A binder for this site on BC_1012, a UPF0145 protein from Bacillus cereus, had to handle mixed chemistry: hydrophobic side chains and exposed strand backbone, bordered by acidic and basic residues. Covering such a surface displaces water, so buried polar groups need new partners. All structures here were modelled, and each effect on binding was computed rather than measured.

Target sequence: MIVTTTSGIQGKEIIEYIDIVNGEAIMGANIVRDLFASVRDVVGGRAGSYESKLKEARDIAMDEMKELAKQKGANAIVGVDVDYEVVRDGMLMVAVSGTAVRI

Starting minibinder, 91 residues: MSFDDIELVLSNLDTSVDWFRGEVENMEKSRKVNIEDAELLMRMISVAQRNLAYVYKGAGKDPAFAGRVEYLDDAFQDLEDEVDSILEELQ

A model of the two together, with the target as the first chain:
């Protein structure tokens, strides 16, 4: 499945606009604060672990969005946006969104 | 999904249980819970439950993770029930 931040796919015509699709994941509080505070102080160690946790959360959110698009009969997602938001002190949410289409 | 990736996500979810418990305790103590705060917390618990379901698909029935998955599932269900009770009192 093609997933892109652009509104279209070069060389492909959008035959149908199906629906808005989303995916979400959460991360524990300490990861956000530690990532911000320690990036330059810790070479490859603790900072790398937090980057891996952030990547896993993003991958979960992306896979949730793709699965919803497949269930709706889409073969591509355009206009994808990835948002990272601190929800109060202590919780990060990763939210992805896009438009499920047929090309 | 690798065992290391599953461990990272389960660790994230375990930390979130502690955070959710603190938030529910604060709402029950204040007795001035607004409906928007409770609805936000319910939504976040729902996201956590979906993230756990994603990990369960990757972990399968591996005994190394089964007990942790069961603990987290039970914990999120209990939290959902507590927040739902708060929401019912507000209606």
């Amino acid at each position: 499945m093609i997933v892109t931040t652009t509104s279209g796919i070069q060389g492909k015509e959008i035959i149908e606009y199906i629906d808005i699709v989303n995916g979400e994941a959460i991360m524990g509080a300490n990861i956000v604060r530690d990532l911000f505070a320690s990036v330059r102080d810790v070479v490859g160690g603790r900072a790398g672990s937090y980057e891996s946790k952030l990547k896993e959360a993003r991958d979960i959110a992306m896979d949730e969005m793709k699965e919803l698009a497949k269930q709706k009969g889409a073969n591509a997602i355009v206009g994808v946006d990835v948002d990272y938001e601190v929800v109060r002190d202590g919780m990060l949410m990763v939210a992805v969104s896009g438009t499920a289409v047929r090309i | 999904m690798s065992f290391d990736d599953i461990e990272l996500v389960l660790s994230n979810l375990d930390t979130s249980v502690d955070w959710f418990r603190g938030e529910v305790e604060n709402m029950e103590k204040s007795r001035k819970v607004n409906i928007e705060d409770a609805e936000l917390l319910m939504r976040m618990i729902s996201v956590a439950q979906r993230n756990l379901a994603y990990v369960y698909k990757g972990a399968g029935k591996d005994p190394a993770f089964a007990g942790r998955v069961e603990y987290l599932d039970d914990a999120f269900q209990d939290l959902e029930d507590e927040v739902d009770s708060i929401l019912e009192e507000l209606q």

The binder's first two helices lay across the target's Glu24 to Met27 strand. On one side was a target helix carrying Glu56, Ile60, Asp63 and Glu64, and on the other a hairpin carrying Val87, Arg88 and Met91. Below, residues belong to the binder unless marked as the target's.

## Round 1: Ser16 and Trp19

Helix 1 received valine in place of Ser16, which only grazed target Ile26 and Met91, and tyrosine in place of Trp19, which rested against target Arg88 and Met91. The pair outperformed the start in silico and was kept. Val16 and Met44 now packed against target Ile26, while Tyr19 retained the tryptophan's partners and added target Asp89. Better burial of that isoleucine may have helped, though neither substitution was tested alone.

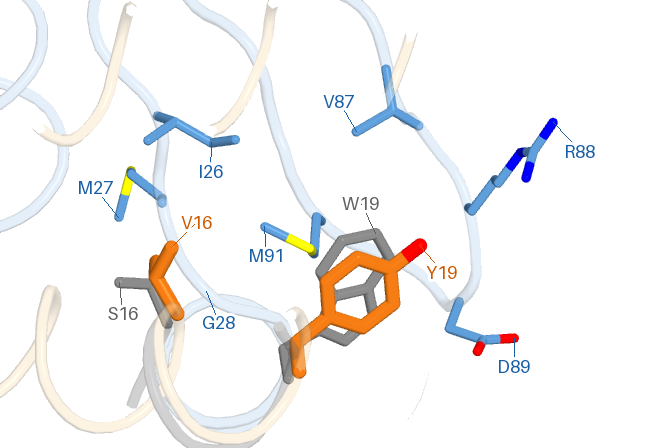
Tyrosine in place of Trp19 and valine in place of Ser16, with old side chains gray, new ones orange, and target residues including Ile26, Arg88 and Met91 blue. The close-ups each come from a single predicted structure, whose polar contacts are dashed; some don't hold up in repeat predictions, and the text doesn't count them.

## Round 2: Val47

Next came tryptophan in place of Val47, a helix 2 residue lying on target Glu24, Ala25, Ile26 and Met93. This was a far poorer predicted binder than the best design so far and was dropped. No reliable pose emerged. Probably the indole could not fit where valine sat so close to the strand.

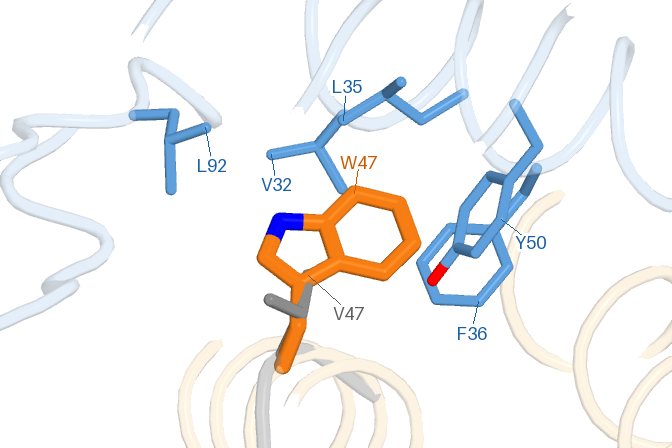
Tryptophan in place of Val47, with the old binder overlaid on the new pose and target Val32, Leu35 and Phe36 drawn.

## Round 3: Met1 and Leu40

This round put arginine in place of Met1, at the binder's tip and scarcely reaching target Glu56, and glutamine in place of Leu40, which met target Arg88 from helix 2. Predicted binding was about the same, and neither was kept. Arg1 formed a salt bridge with target Glu56 and Gln40 hydrogen-bonded to target Arg88, but Arg43 lost its bridge to target Glu24. Gains and losses may have cancelled.

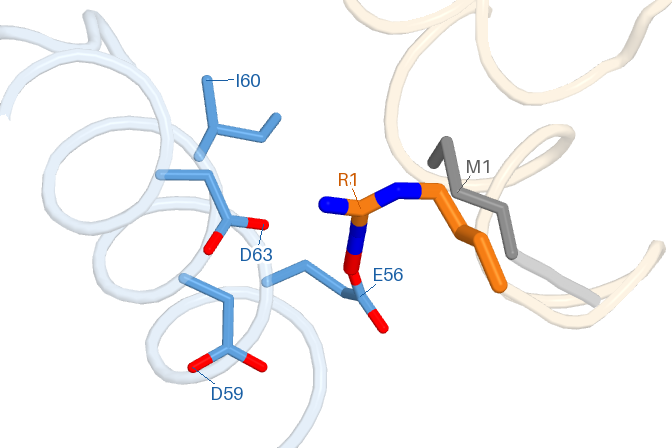
Arginine in place of Met1, near target Glu56, Asp59 and Ile60.

## Round 4: Thr15

Aspartate was tried in place of Thr15, a helix 1 neighbour of target Asn30. The variant roughly matched the best design so far in silico, so threonine stayed. Asp15 touched target Ile31 but also brought its charge near target Asp34, which may have offset any packing benefit.

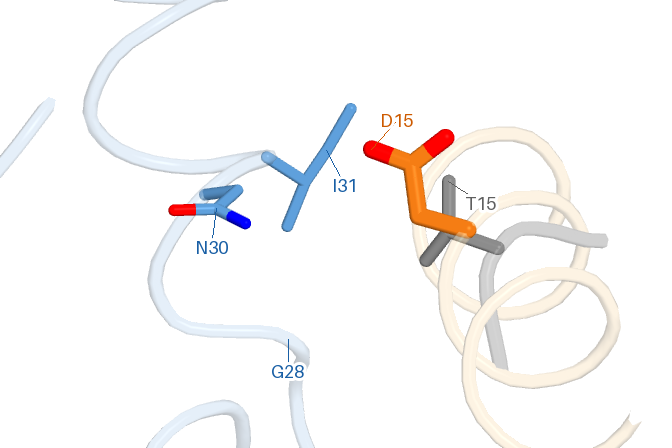
Aspartate in place of Thr15, beside target Gly28, Asn30 and Ile31.

## Round 5: Asp5 and Met44

Arginine in place of Asp5, which sat in helix 1 against the like-charged target Glu56, came with leucine in place of Met44, a helix 2 contact of target Ile26. The result was a comparable predicted binder and was set aside. Arg5 made salt bridges to target Glu56 and Asp59, and Leu44 touched target Ile26 and Val87. Ion pairs at an interface's rim compete with water, perhaps explaining why these brought no net gain.

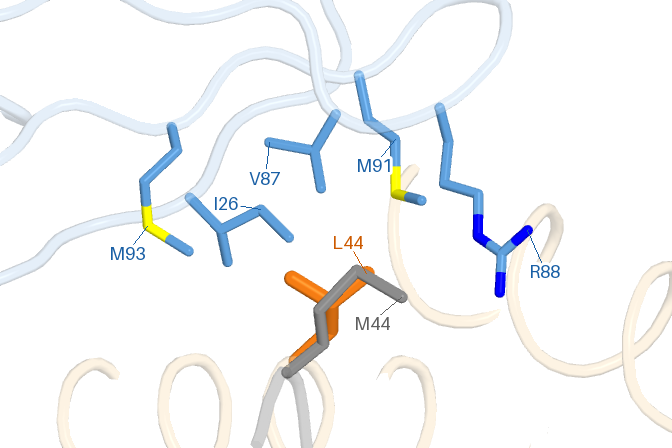
Leucine in place of Met44, among target Ile26, Val87 and Met93.

## Round 6: Leu8

Glutamine went in place of Leu8, which leaned on target Lys53 from helix 1. Computed binding hardly moved, and leucine remained. Gln8 kept that contact and hydrogen-bonded to the backbone of target Ser52. The new bond plausibly just replaced one to water.

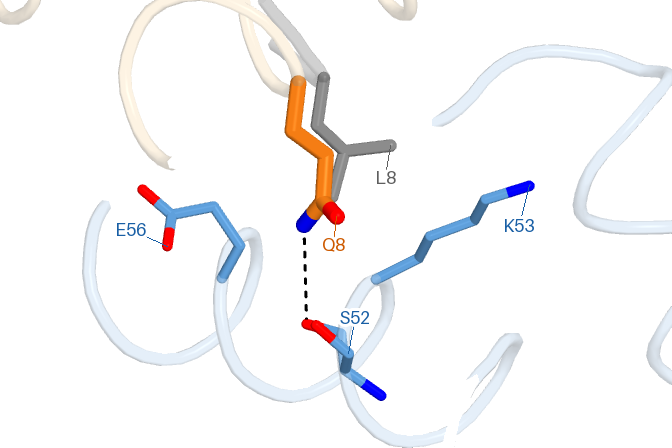
Glutamine in place of Leu8, with target Ser52, Lys53 and Glu56.

## Round 7: Asp5 and Asn12

Lysine in place of Asp5, the neighbour of target Glu56, was combined with glycine in place of Asn12. That helix 1 asparagine hydrogen-bonded to the backbone of target Ile26 and Gly28 and touched target Met27 and Ile31. The combination underperformed in silico and was discarded.

Lys5 paired with target Glu56 but also approached the positive target Arg46 and Lys55, in an apparently shifted pose. Gly12 made only a backbone hydrogen bond to target Gly28. Losing the amide and loosening the helix with glycine were plausible causes, although the lysine could have contributed.

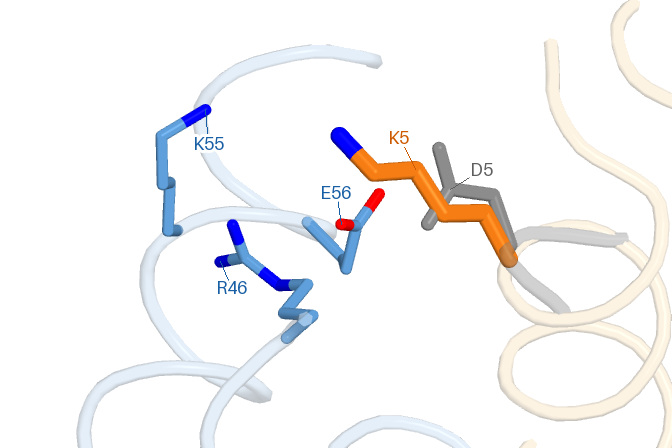
Lysine in place of Asp5, with the old binder overlaid on the new pose near target Arg46, Lys55 and Glu56.

## Round 8: Tyr54

The substitution here was tryptophan in place of Tyr54, which lay against target Ile60 and Asp63 from helix 2 and hydrogen-bonded to the latter. It gave a poorer predicted binder, so tyrosine stayed. Trp54 touched both residues but lacked the hydrogen bond, suggesting that the tyrosine's hydroxyl supplied something a larger ring could not.

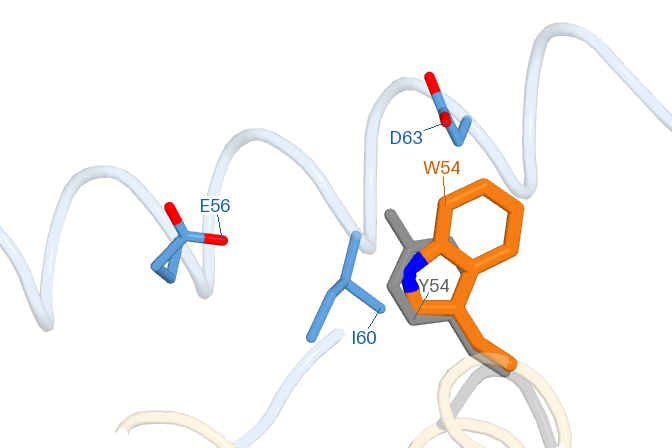
Tryptophan in place of Tyr54, beside target Ile60 and Asp63.

## Round 9: Val16 and Phe20

Helix 1 took lysine in place of Val16 and arginine in place of Phe20, residues that had covered target Ile26 and Met91, respectively. In silico the variant underperformed by a wide margin and was dropped. It could not be placed on the target with confidence. Burying charges against hydrophobic side chains was the likely cost, with each substitution's share unknown.

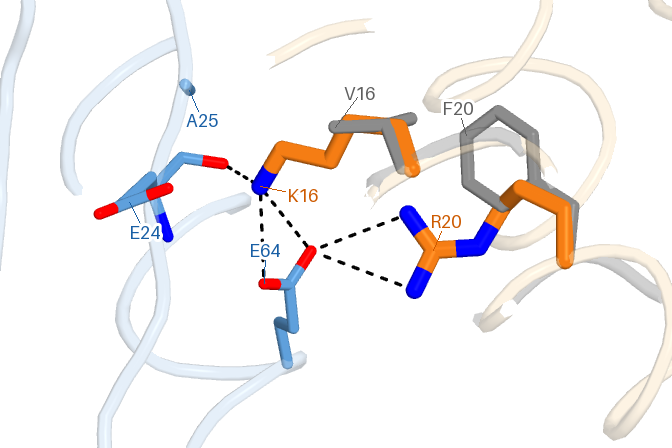
Lysine in place of Val16 and arginine in place of Phe20, with the old binder overlaid on the new pose and target Glu24, Ala25 and Glu64 drawn.

## Round 10: Asp37 and Ala48

Helix 2 received tyrosine in place of Asp37, a salt-bridge partner of target Arg88, and tyrosine in place of Ala48, which just brushed target Ile26. A much poorer predicted binder resulted, and both were rejected. The pose was too uncertain to read contacts from. A ring may have crowded the alanine's small space, and the other substitution also removed a complementary charge.

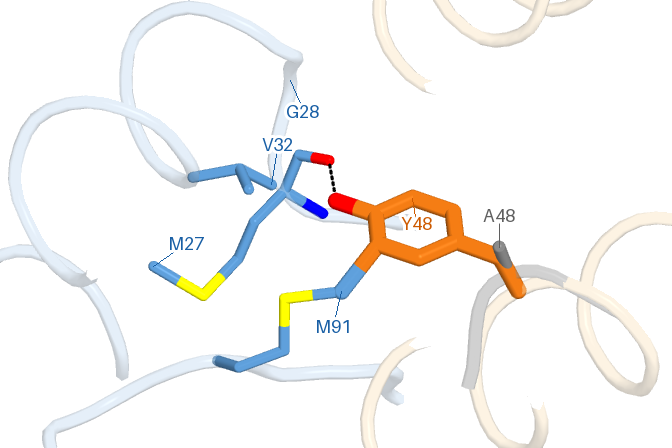
Tyrosine in place of Ala48, with the old binder overlaid on the new pose and target Met27, Gly28, Val32 and Met91 drawn.

## Round 11: Asn12 and Tyr54

Threonine in place of Asn12, which bonded to the target's backbone at Ile26 and Gly28, accompanied asparagine in place of Tyr54, the partner of target Ile60 and Asp63. This design heavily underperformed the best design so far in silico and went no further. Modelling found no dependable arrangement of the complex. Possibly the shorter side chains, though polar, could no longer reach the old partners.

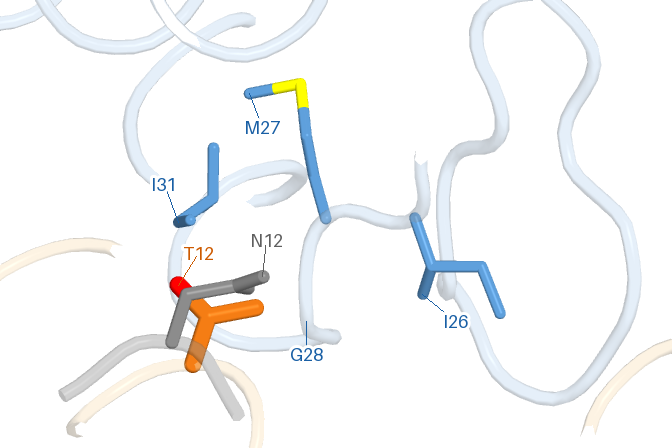
Threonine in place of Asn12, with target Ile26, Met27, Gly28 and Ile31.

## Round 12: Glu23

Tryptophan was introduced in place of Glu23, a helix 1 residue that formed a salt bridge with target Arg88 while lying near the like-charged target Asp89. This was a better predicted binder and was carried forward. Trp23 packed against target Val87, Arg88 and Met91, while Met44 gained target Val87 and Met93, and Tyr19 gained target Gly90. Covering the hairpin's nonpolar surface, perhaps helped by removing a repulsion, seemed worth more than the salt bridge.

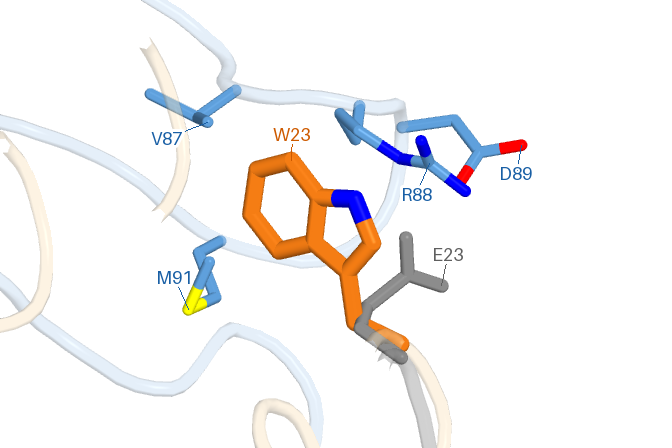
Tryptophan in place of Glu23, with target Val87, Arg88, Asp89 and Met91.

## Round 13: Leu8

Asparagine was tested in place of Leu8, still resting on target Lys53. It ran about level in silico with the best design so far and was not adopted. Asn8 hydrogen-bonded to target Ser52 and Glu56, while Asp37 lost its bridge to target Arg88. As with glutamine, this position appeared to tolerate an amide without profiting from it.

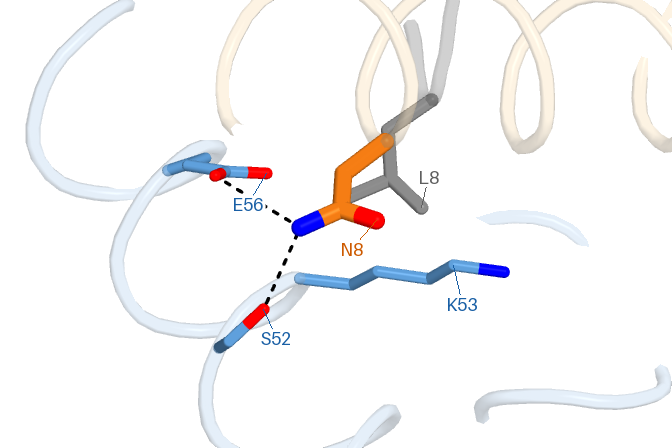
Asparagine in place of Leu8, near target Ser52, Lys53 and Glu56.

## Round 14: Asp5

This round placed glutamate in place of Asp5, which still touched the acidic target Glu56. The variant was a slightly better predicted binder and was kept. Glu5 had the same contact and the same like-charge pairing, and elsewhere Thr15 regained target Asn30. These contacts did not clearly explain the small gain, though glutamate's greater helix propensity might have played a part.

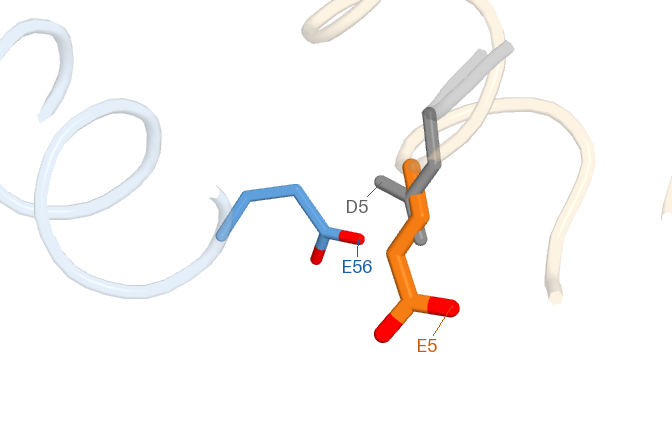
Glutamate in place of Asp5, beside target Glu56.

## Round 15: Ser85

Helix 3 received aspartate in place of Ser85, which had no lasting contact with the target. Predicted binding was essentially unchanged, and serine stayed. Asp85 made no stable contact either, as expected for a position away from the interface.

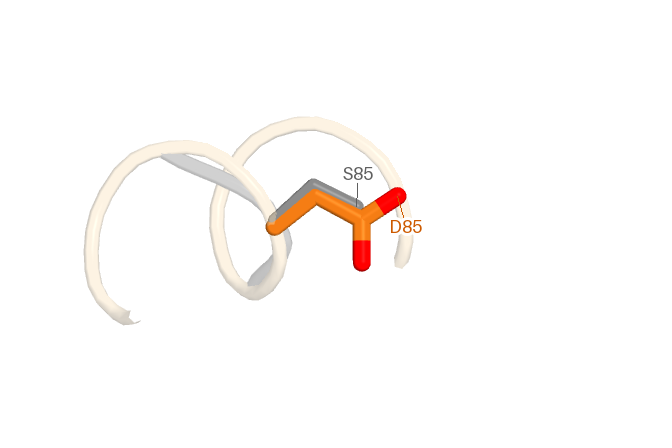
Aspartate in place of Ser85, with no target residue near enough to draw.

## Round 16: Tyr19 and Tyr54

Leucine went in place of both Tyr19 and Tyr54. The former touched target Ala29, Arg88, Gly90 and Met91 and hydrogen-bonded to that arginine's backbone, while the latter engaged target Ile60 and Asp63. The pair underperformed in silico and was not kept. Leu19 met target Gly28, Ala29 and Met91, and Leu54 met target Ile60 and Glu64, but both hydrogen bonds were gone. Nonpolar contact alone apparently fell short at one or both positions.

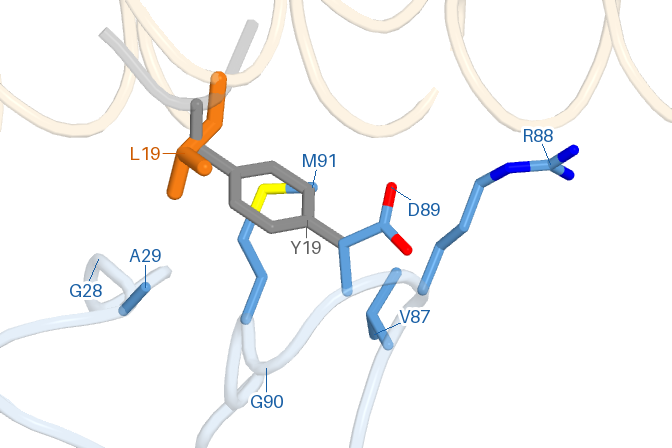
Leucine in place of Tyr19, among target Gly28, Ala29, Arg88 and Met91.

## The overall best design

The best design came from round 14: MSFDEIELVLSNLDTVVDYFRGWVENMEKSRKVNIEDAELLMRMISVAQRNLAYVYKGAGKDPAFAGRVEYLDDAFQDLEDEVDSILEELQ

It carried glutamate in place of Asp5, valine in place of Ser16, tyrosine in place of Trp19 and tryptophan in place of Glu23. It was a far better predicted binder than the start, with an interface modelled at moderate confidence.

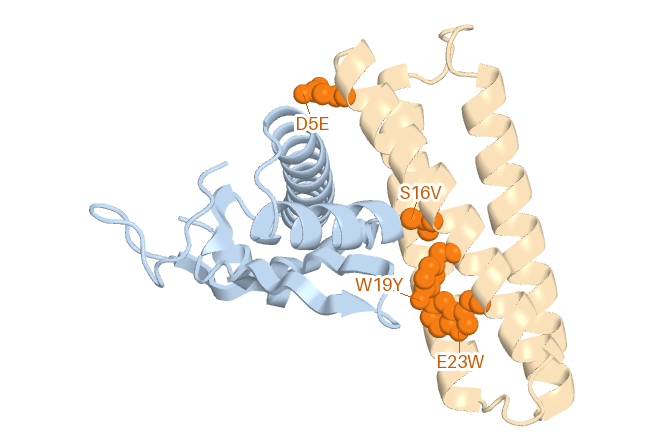
The whole final complex, with the target pale blue, the binder pale orange and side chains that differ from the start as orange spheres.

The predictions favored a hydrophobic centre of closely fitted side chains: Val16, Met44 and Val47 over target Ile26, with the aromatic Tyr19, Phe20 and Trp23 around target Met91 and its hairpin. Polar groups framed this centre. The amides of Asn12 and Asn51 bonded to the target's backbone, Tyr54 bonded to target Asp63, Asp37 paired with target Arg88, and Arg50 paired with target Glu24 and Glu64. Among these polar residues only Tyr54 was varied alone, and Asn51 and Arg50 were never varied.

Extra salt bridges or hydrogen bonds from positions 1, 5, 8 and 40 brought no net predicted gain in the variants tried. The predictions argued against a bulky ring at 47 and against replacing Tyr54. Less directly, through paired substitutions, they also disfavored positive charges at 16 and 20, tyrosines at 37 and 48, and giving up Asn12. Overall, they favored compact side chains against the target's strand, aromatic bulk over its hairpin, and well-placed hydrogen bonds alongside.